Scientist: The site on our target, an anti-sigma-factor antagonist from Cyanobacteriota, mixes exposed hydrophobic side chains with charged and polar groups. How can a binder cover the greasy parts without stranding the polar ones away from water?

The target sequence is MRSVETSVKVVRPVGALTSANVDAFKEEMIHAITSTSANEVAIDMAAVDSVDNSGLIALLAGCDTAKRHRKRLSLCDVAPRVRIVFELAQLDRAVSMVDSQELQAA

The starting minibinder, 71 residues long, is SIITEEQALSIAQVKIYLLRRLKRSGASPEEKRREKRRFRRGLERAKRLYGGEYSDELREAFDEVERLLND

Modelled complex:
């Protein structure tokens, strides 16, 4: 009767993930990971148009925090021009990348 | 060029971070060698996709990645 319904906590950054705005994003992401009762946190990247090293390292910090809290962290809807930067930086092995349909199907 | 100098620099800096993290990890020597081969392929691809002149900063970052790969 009381089944645990798996939900996904979603964080939605907008624009460029660079030193100018990454601290606020990192804080929001880490708080979401540490405070949610959900077992998965998704970073909705649909509105993100670029990422520099600060943004990439912040996402890695999120992955490390999620691992410590036994939660899955994934990125969804990563634009092709941003995805190529992730792949060249070898972050695609450290971070799950999915699309929104895969989240809904799960 | 397909990627900008700023992107190439960001990629190199993240690779430095990840390679230092790999060195500290409990992964086996065999697993570390496998990961370094993947990082080397990614570095070579980034150099090709950038294709431009290296600023001193970019050259230093690429050289640091190379040093960590050979460590």
């Amino acid at each position: 009767m009381r089944s645990v319904e798996t939900s996904v906590k979603v964080v939605r950054p907008v624009g460029a993930l660079t030193s100018a705005n990454v601290d606020a994003f990192k804080e929001e992401m880490i708080h979401a990971i540490t405070s949610t009762s959900a077992n998965e946190v998704a970073i909705d990247m649909a509105a993100v148009d670029s990422v520099d090293n600060s943004g990439l390292i912040a996402l890695l910090a999120g992955c490390d925090t999620a691992k410590r809290h036994r939660k899955r962290l994934s990125l969804c809807d990563v634009a092709p021009r941003v995805r190529i930067v992730f792949e060249l930086a070898q972050l695609d092995r450290a971070v799950s990348m999915v699309d929104s349909q895969e989240l809904q199907a799960a | 060029s397909i990627i900008t100098e700023e992107q190439a620099l960001s990629i190199a800096q993240v690779k430095i971070y990840l390679l230092r993290r790999l060195k500290r990890s409990g992964a086996s020597p065999e697993e570390k060698r496998r990961e370094k081969r993947r990082f080397r392929r990614g570095l070579e691809r980034a150099k090709r996709l950038y294709g431009g002149e290296y600023s001193d900063e970019l050259r230093e970052a690429f050289d640091e990645v190379e040093r960590l790969l050979n460590d």

Colleague: Every structure and outcome here is a computational prediction, assessed at the interface rather than measured. The binder's first helix lays I11, V14, Y17 and L18 across a target patch that includes L56, L60, V85, L88 and A89. Its second helix reaches target L88 and Q90. Binder R21 and E35 form salt bridges with target D64 and R93, respectively.

Scientist: Let's compare each candidate with its parent, the best design so far. What happens with the binder mutations L18F and E35Q?

Colleague: They are expected to hurt. In the parent, L18 on helix 1 touches target L60, and E35 on helix 2 pairs with target R93. Added bulk or lost charge could be responsible, but the candidate cannot be placed reliably, so its contacts are unknown. The parent stays.

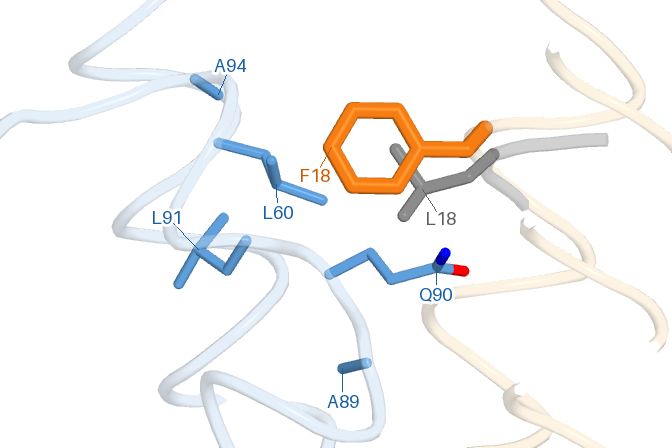
Binder mutation L18F is shown with the old side chain gray, the new one orange, and target residues including L60 and L91 blue. In every panel, a dashed line is a polar contact in that particular model; the discussion ignores those that don't recur across predictions.

Scientist: What about F39T and L49I, both on helix 2?

Colleague: This candidate is a better predicted binder and becomes the parent. Where F39 rested against target Q90, threonine makes a hydrogen bond, plausibly a better match for an amide. I49 keeps the leucine's contact with target L88, while binder R38 loses its backbone hydrogen bond to Q90. Neither mutation can be credited alone.

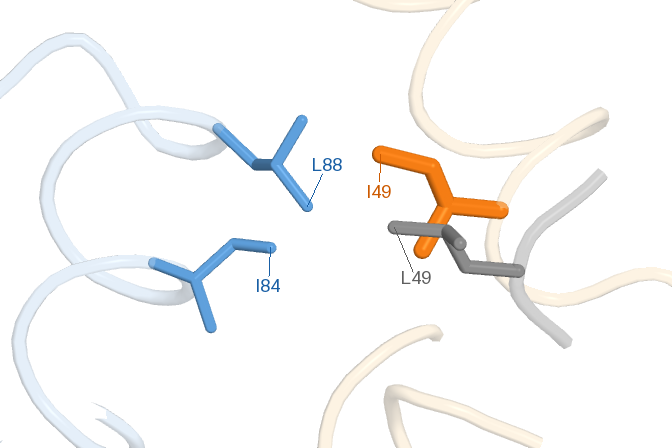
Binder mutation L49I is shown with target I84 and L88.

Scientist: And Q7I with Q13H, on helix 1?

Colleague: That gives a poorer predicted binder, so neither is kept. I7 touches target V85 just as glutamine did. H13 stays against target N53 but loses the hydrogen bond, and binder I11 slips off target A89. The extra hydrophobicity apparently does not offset these shifts.

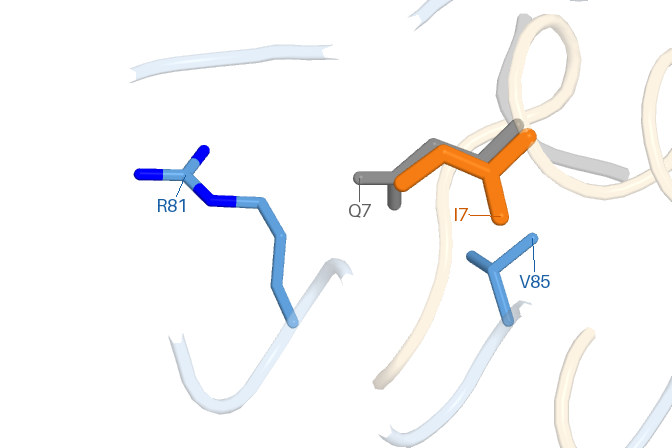
Binder mutation Q7I is shown with target R81 and V85.

Scientist: How do K15S and R21H fare on the same helix?

Colleague: They are expected to hurt badly and are dropped. The parent's K15 hydrogen-bonds to the target's L88 backbone and to Q90, while R21 pairs with target D64. Serine and histidine are shorter and largely uncharged, so they probably cannot substitute, though no dependable binding arrangement emerges to confirm it.

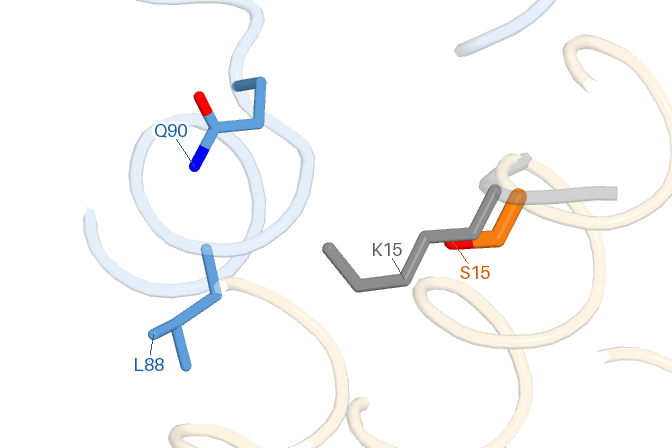
Binder mutation K15S is shown with target L88 and Q90.

Scientist: Suppose helix 1 takes S10D and L18E.

Colleague: The pair is expected to help, and both carry forward. Like the serine, D10 touches target D52 and N53 and hydrogen-bonds to the N53 backbone. E18 still meets target L60. Elsewhere, binder I3 reaches target I84 and binder R38 regains its backbone bond to Q90, although binder Q13 loses its bond to N53. The unchanged contacts at the mutated positions don't explain the gain.

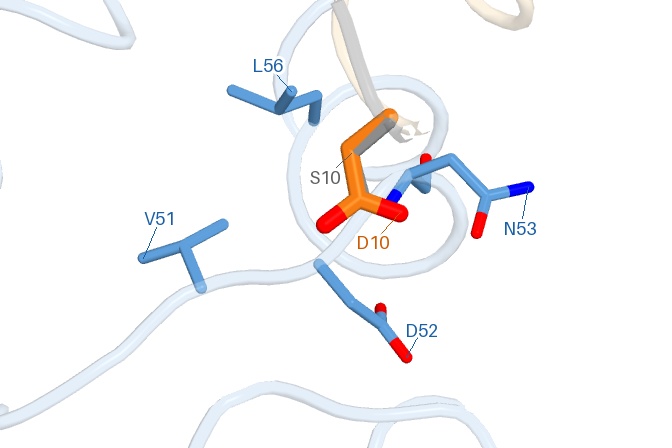
Binder mutation S10D is shown with target V51, D52, N53 and L56.

Scientist: What comes of I11V on helix 1 with G42S on helix 2?

Colleague: A much poorer predicted binder, which is set aside. V11 retains the contacts with target V85, L88 and A89. Glycine only grazed target L88 and Q90, whereas S42 presses on A89 and hydrogen-bonds to Q90. Meanwhile, binder D10 loses target D52 and N53. Perhaps the altered packing nudges the helices, so that a new bond costs existing ones.

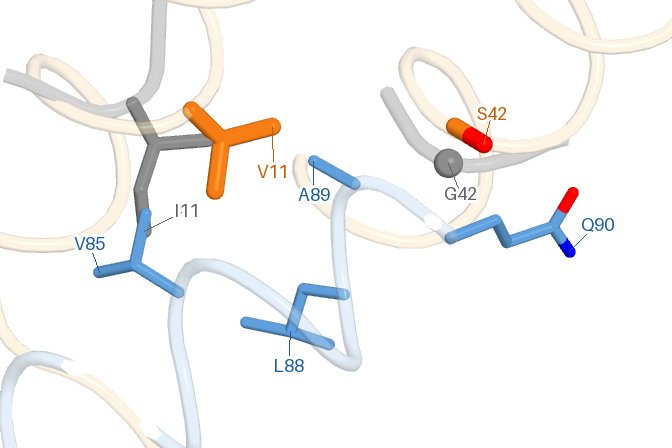
Binder mutations I11V and G42S are shown with target V85, L88, A89 and Q90.

Scientist: Consider Q7N and I11F on helix 1, plus A46I on helix 2.

Colleague: Together they are expected to hurt greatly, and the parent stands. Position 7 moves from target V85 to I84, F11 loses V85, and I46 leans on target L88, which alanine hardly reached. The binder shifts, suggesting that the added bulk fits poorly. A new salt bridge between binder E6 and target R81 does not compensate.

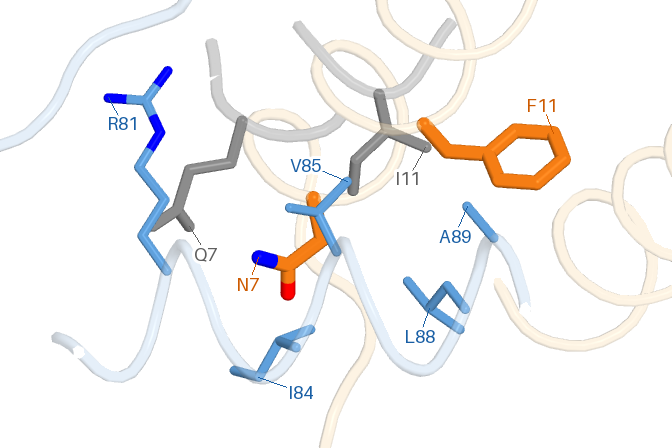
Binder mutations I11F and Q7N are shown with target I84, V85, L88 and A89.

Scientist: How about I3V in the opening loop, V14A on helix 1 and R45L on helix 2?

Colleague: Predicted binding is far poorer, so none is retained. In the parent, I3 covers target I84 and L88, V14 meets target N53 and L56, and R45 lies along L88. Shortening them all may leave the hydrophobic surface poorly covered, but the modelled placement is too uncertain to tell.

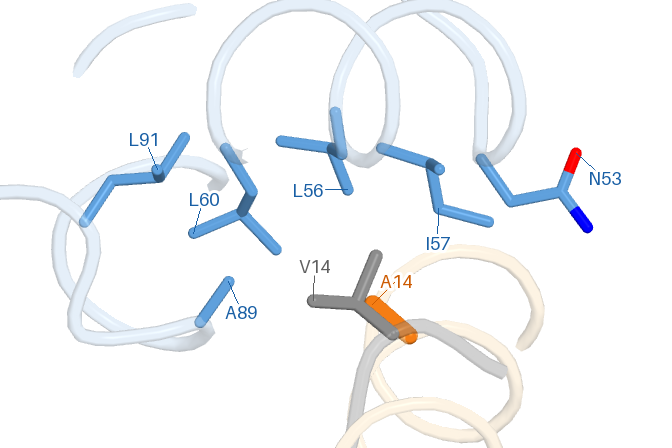
Binder mutation V14A is shown with target residues including N53, L56 and L60.

Scientist: What do Y17H on helix 1 and D56P on helix 3 do?

Colleague: They are expected to hurt and are left behind. Tyrosine spans target I57 and L60, while the smaller, more polar histidine reaches only I57. Binder position 56 has no persistent target contact either way, but proline could disturb its helix, so either mutation may be responsible.

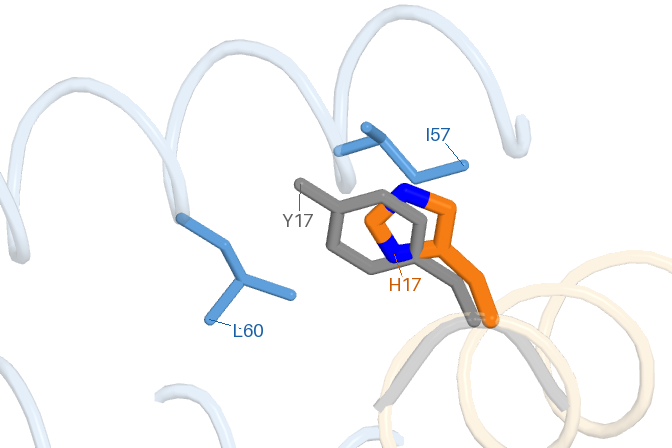
Binder mutation Y17H is shown with target I57 and L60.

Scientist: And Q13A with K15L, on helix 1?

Colleague: This is a far poorer predicted binder, and the parent remains. A13 still touches target N53. L15 rests on target A89, but its hydrocarbon side chain cannot reproduce lysine's hydrogen bonds to the target's L88 backbone and Q90. That loss seems the likelier cause.

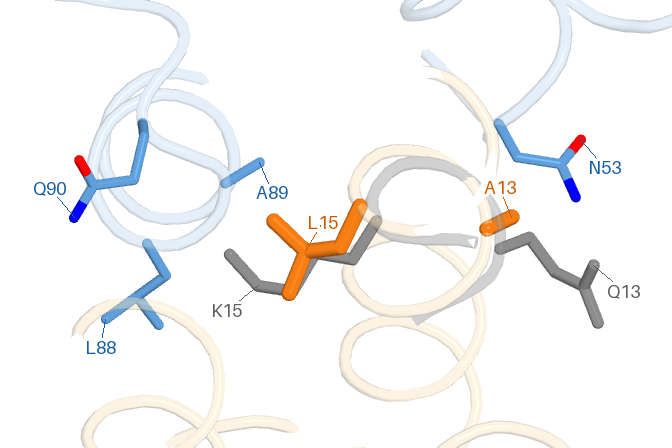
Binder mutations K15L and Q13A are shown with target N53, L88, A89 and Q90.

Scientist: What if K15I comes with R38K on helix 2?

Colleague: That is expected to hurt severely and is discarded. Isoleucine likewise trades lysine's hydrogen bonds for contact with target A89. K38 loses the arginine's packing and backbone bond to target Q90, yet still holds a positive charge near target R93, so any repulsion probably persists.

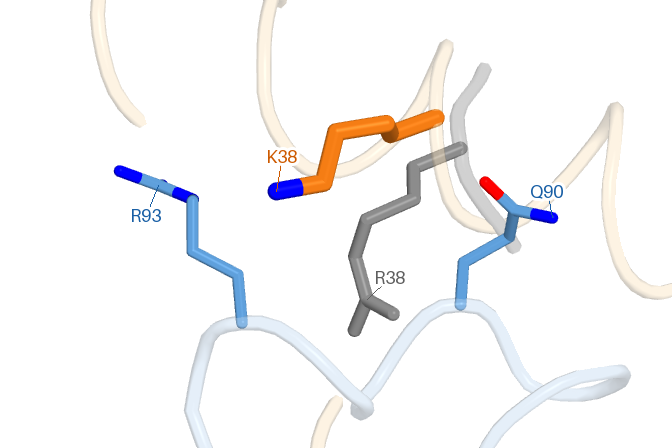
Binder mutation R38K is shown with target Q90 and R93.

Scientist: Take I2F in the opening loop, with D10K and K15M.

Colleague: The result is a much poorer predicted binder, so the parent is unchanged. I2 only brushed target I84, and F2 finds no lasting partner. K10 leaves target D52 and N53 for L56 and the V51 backbone. M15 touches target A89 without lysine's hydrogen bonds, hinting that a long side chain alone is insufficient.

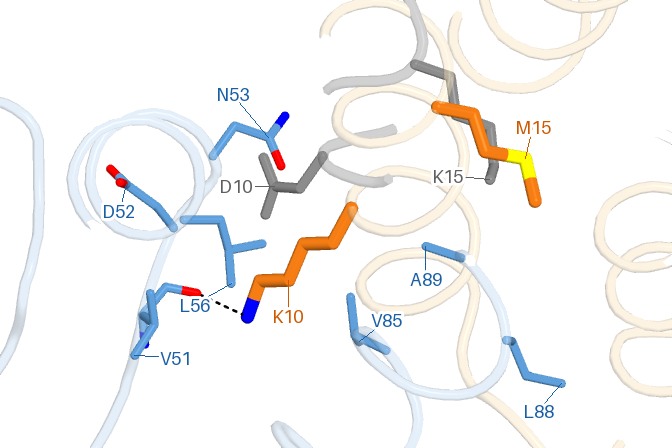
Binder mutations D10K and K15M are shown with target residues including V51, N53, L56 and A89.

Scientist: Where do R21E, R38Y and G42D lead?

Colleague: They are expected to hurt a great deal and are not adopted. E21 replaces the salt bridge to target D64 with neighbouring negative charges, which should repel. Y38 loses hold of target Q90 and R93. D42 presses on Q90, and binder D10 loses its bond to target N53, as it did when serine occupied position 42.

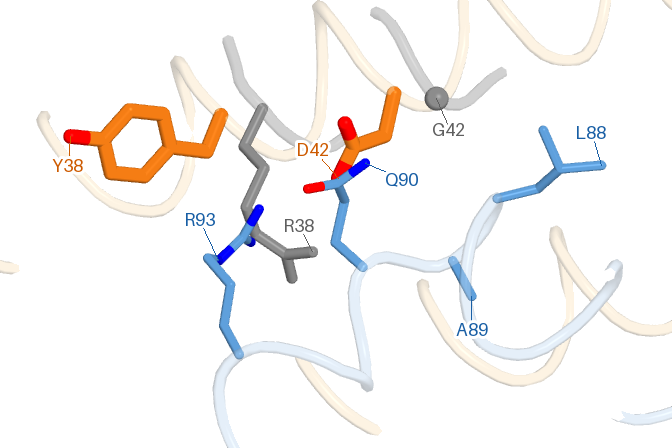
Binder mutations R38Y and G42D are shown with target L88, A89, Q90 and R93.

Scientist: What about R21K and R38I, with E53R in a binder loop?

Colleague: This candidate is a better predicted binder and takes over as parent. K21 preserves the salt bridge with target D64. I38 keeps the backbone bond to target Q90 and still lies against target R93, now without a like charge. Relieved repulsion is a plausible reason, though no candidate isolates it. Binder position 53 makes no consistent target contact before or after.

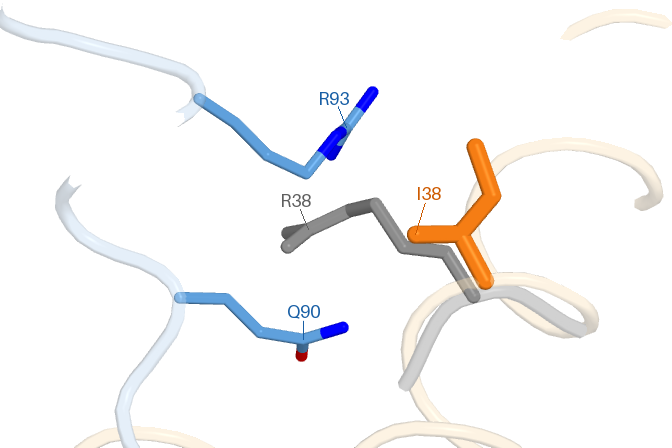
Binder mutation R38I is shown with target Q90 and R93.

Scientist: How does helix 1 respond to K15R and E18L?

Colleague: Predicted binding is much poorer, and neither carries forward. Arginine keeps the charge but bonds to the target's A89 backbone instead of L88 and Q90. L18 loses the glutamate's contact with target L60, and the salt bridge from binder E35 to target R93 disappears. Charge alone may not suffice at position 15, although the accompanying mutation clouds that reading.

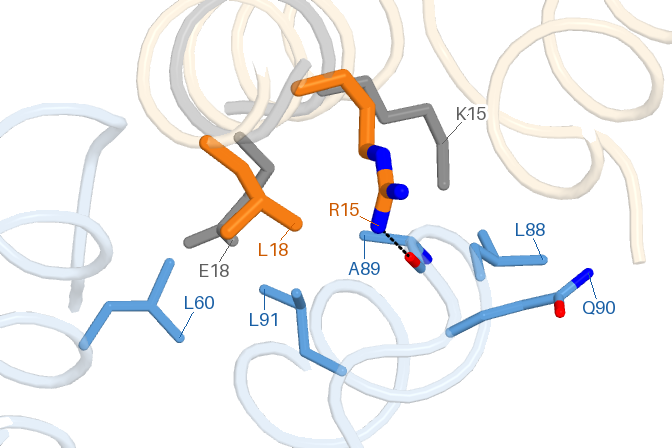
Binder mutations K15R and E18L are shown with target L60, L88, A89 and Q90.

Scientist: And D10E, V14I and K21L, along that helix?

Colleague: They are expected to hurt substantially, so the parent holds. E10 leaves target D52 and N53 for L56 and a salt bridge with R81. I14 exchanges target N53 and L56 for L60, F86, A89 and L91. L21 touches target D64 but cannot pair with its charge, and binder K15 loses its bond to target L88. The added packing apparently cannot repay those polar losses.

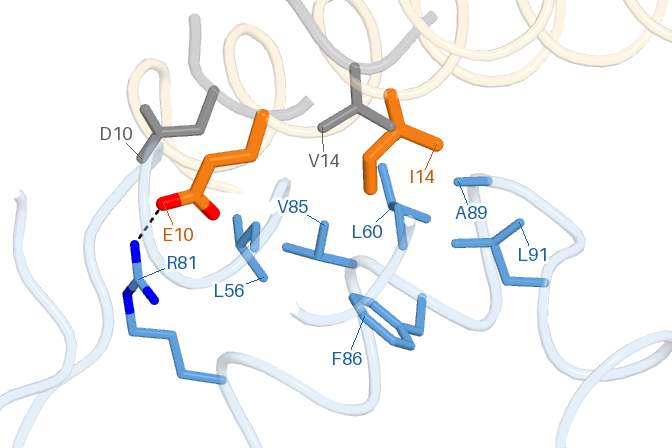
Binder mutations V14I and D10E are shown with target residues including L56, L60, R81 and F86.

Scientist: Which design comes out best overall?

Colleague: The one carrying S10D, L18E, R21K, R38I, F39T, L49I and E53R. It is a far better predicted binder than the start, with a confidently modelled interface.

Its sequence is SIITEEQALDIAQVKIYELRKLKRSGASPEEKRREKRITRRGLERAKRIYGGRYSDELREAFDEVERLLND

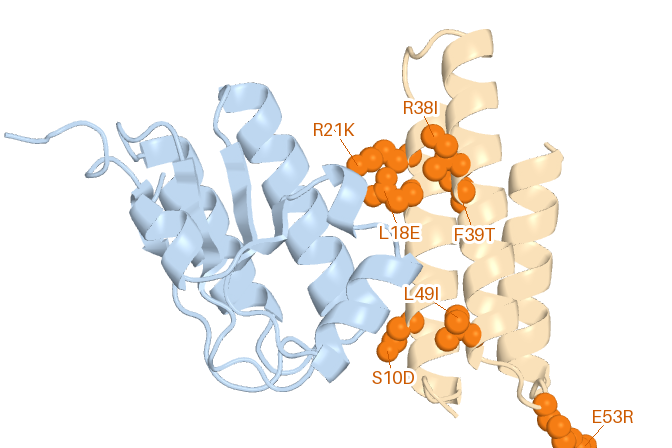
The final complex is shown with the target pale blue, the binder pale orange, and side chains that differ from the start as orange spheres.

Scientist: So what does this target want from a binder?

Colleague: Because the mutations come in groups, individual preferences are inferences. The predictions favor hydrophobic cover of fitting size: binder I3, I11 and I49 around target L88, binder V14 against target L56, and binder Y17 across target I57 and L60.

Around that, they favor well-placed polar groups. Binder D10 bonds to the target's N53 backbone, and binder K15 to its L88 backbone and Q90. Every candidate replacing that lysine is a far poorer predicted binder. Target D64 appears to suit a positive side chain at binder position 21, while target R93 suits an acid at 35 and an uncharged residue such as isoleucine at 38.

The predictions argue against replacing binder G42, adding bulk at 11 and 46 together, or facing target D64 with an acid. They also disfavor gaining new contacts at the expense of the hydrogen bonds to the target's backbone.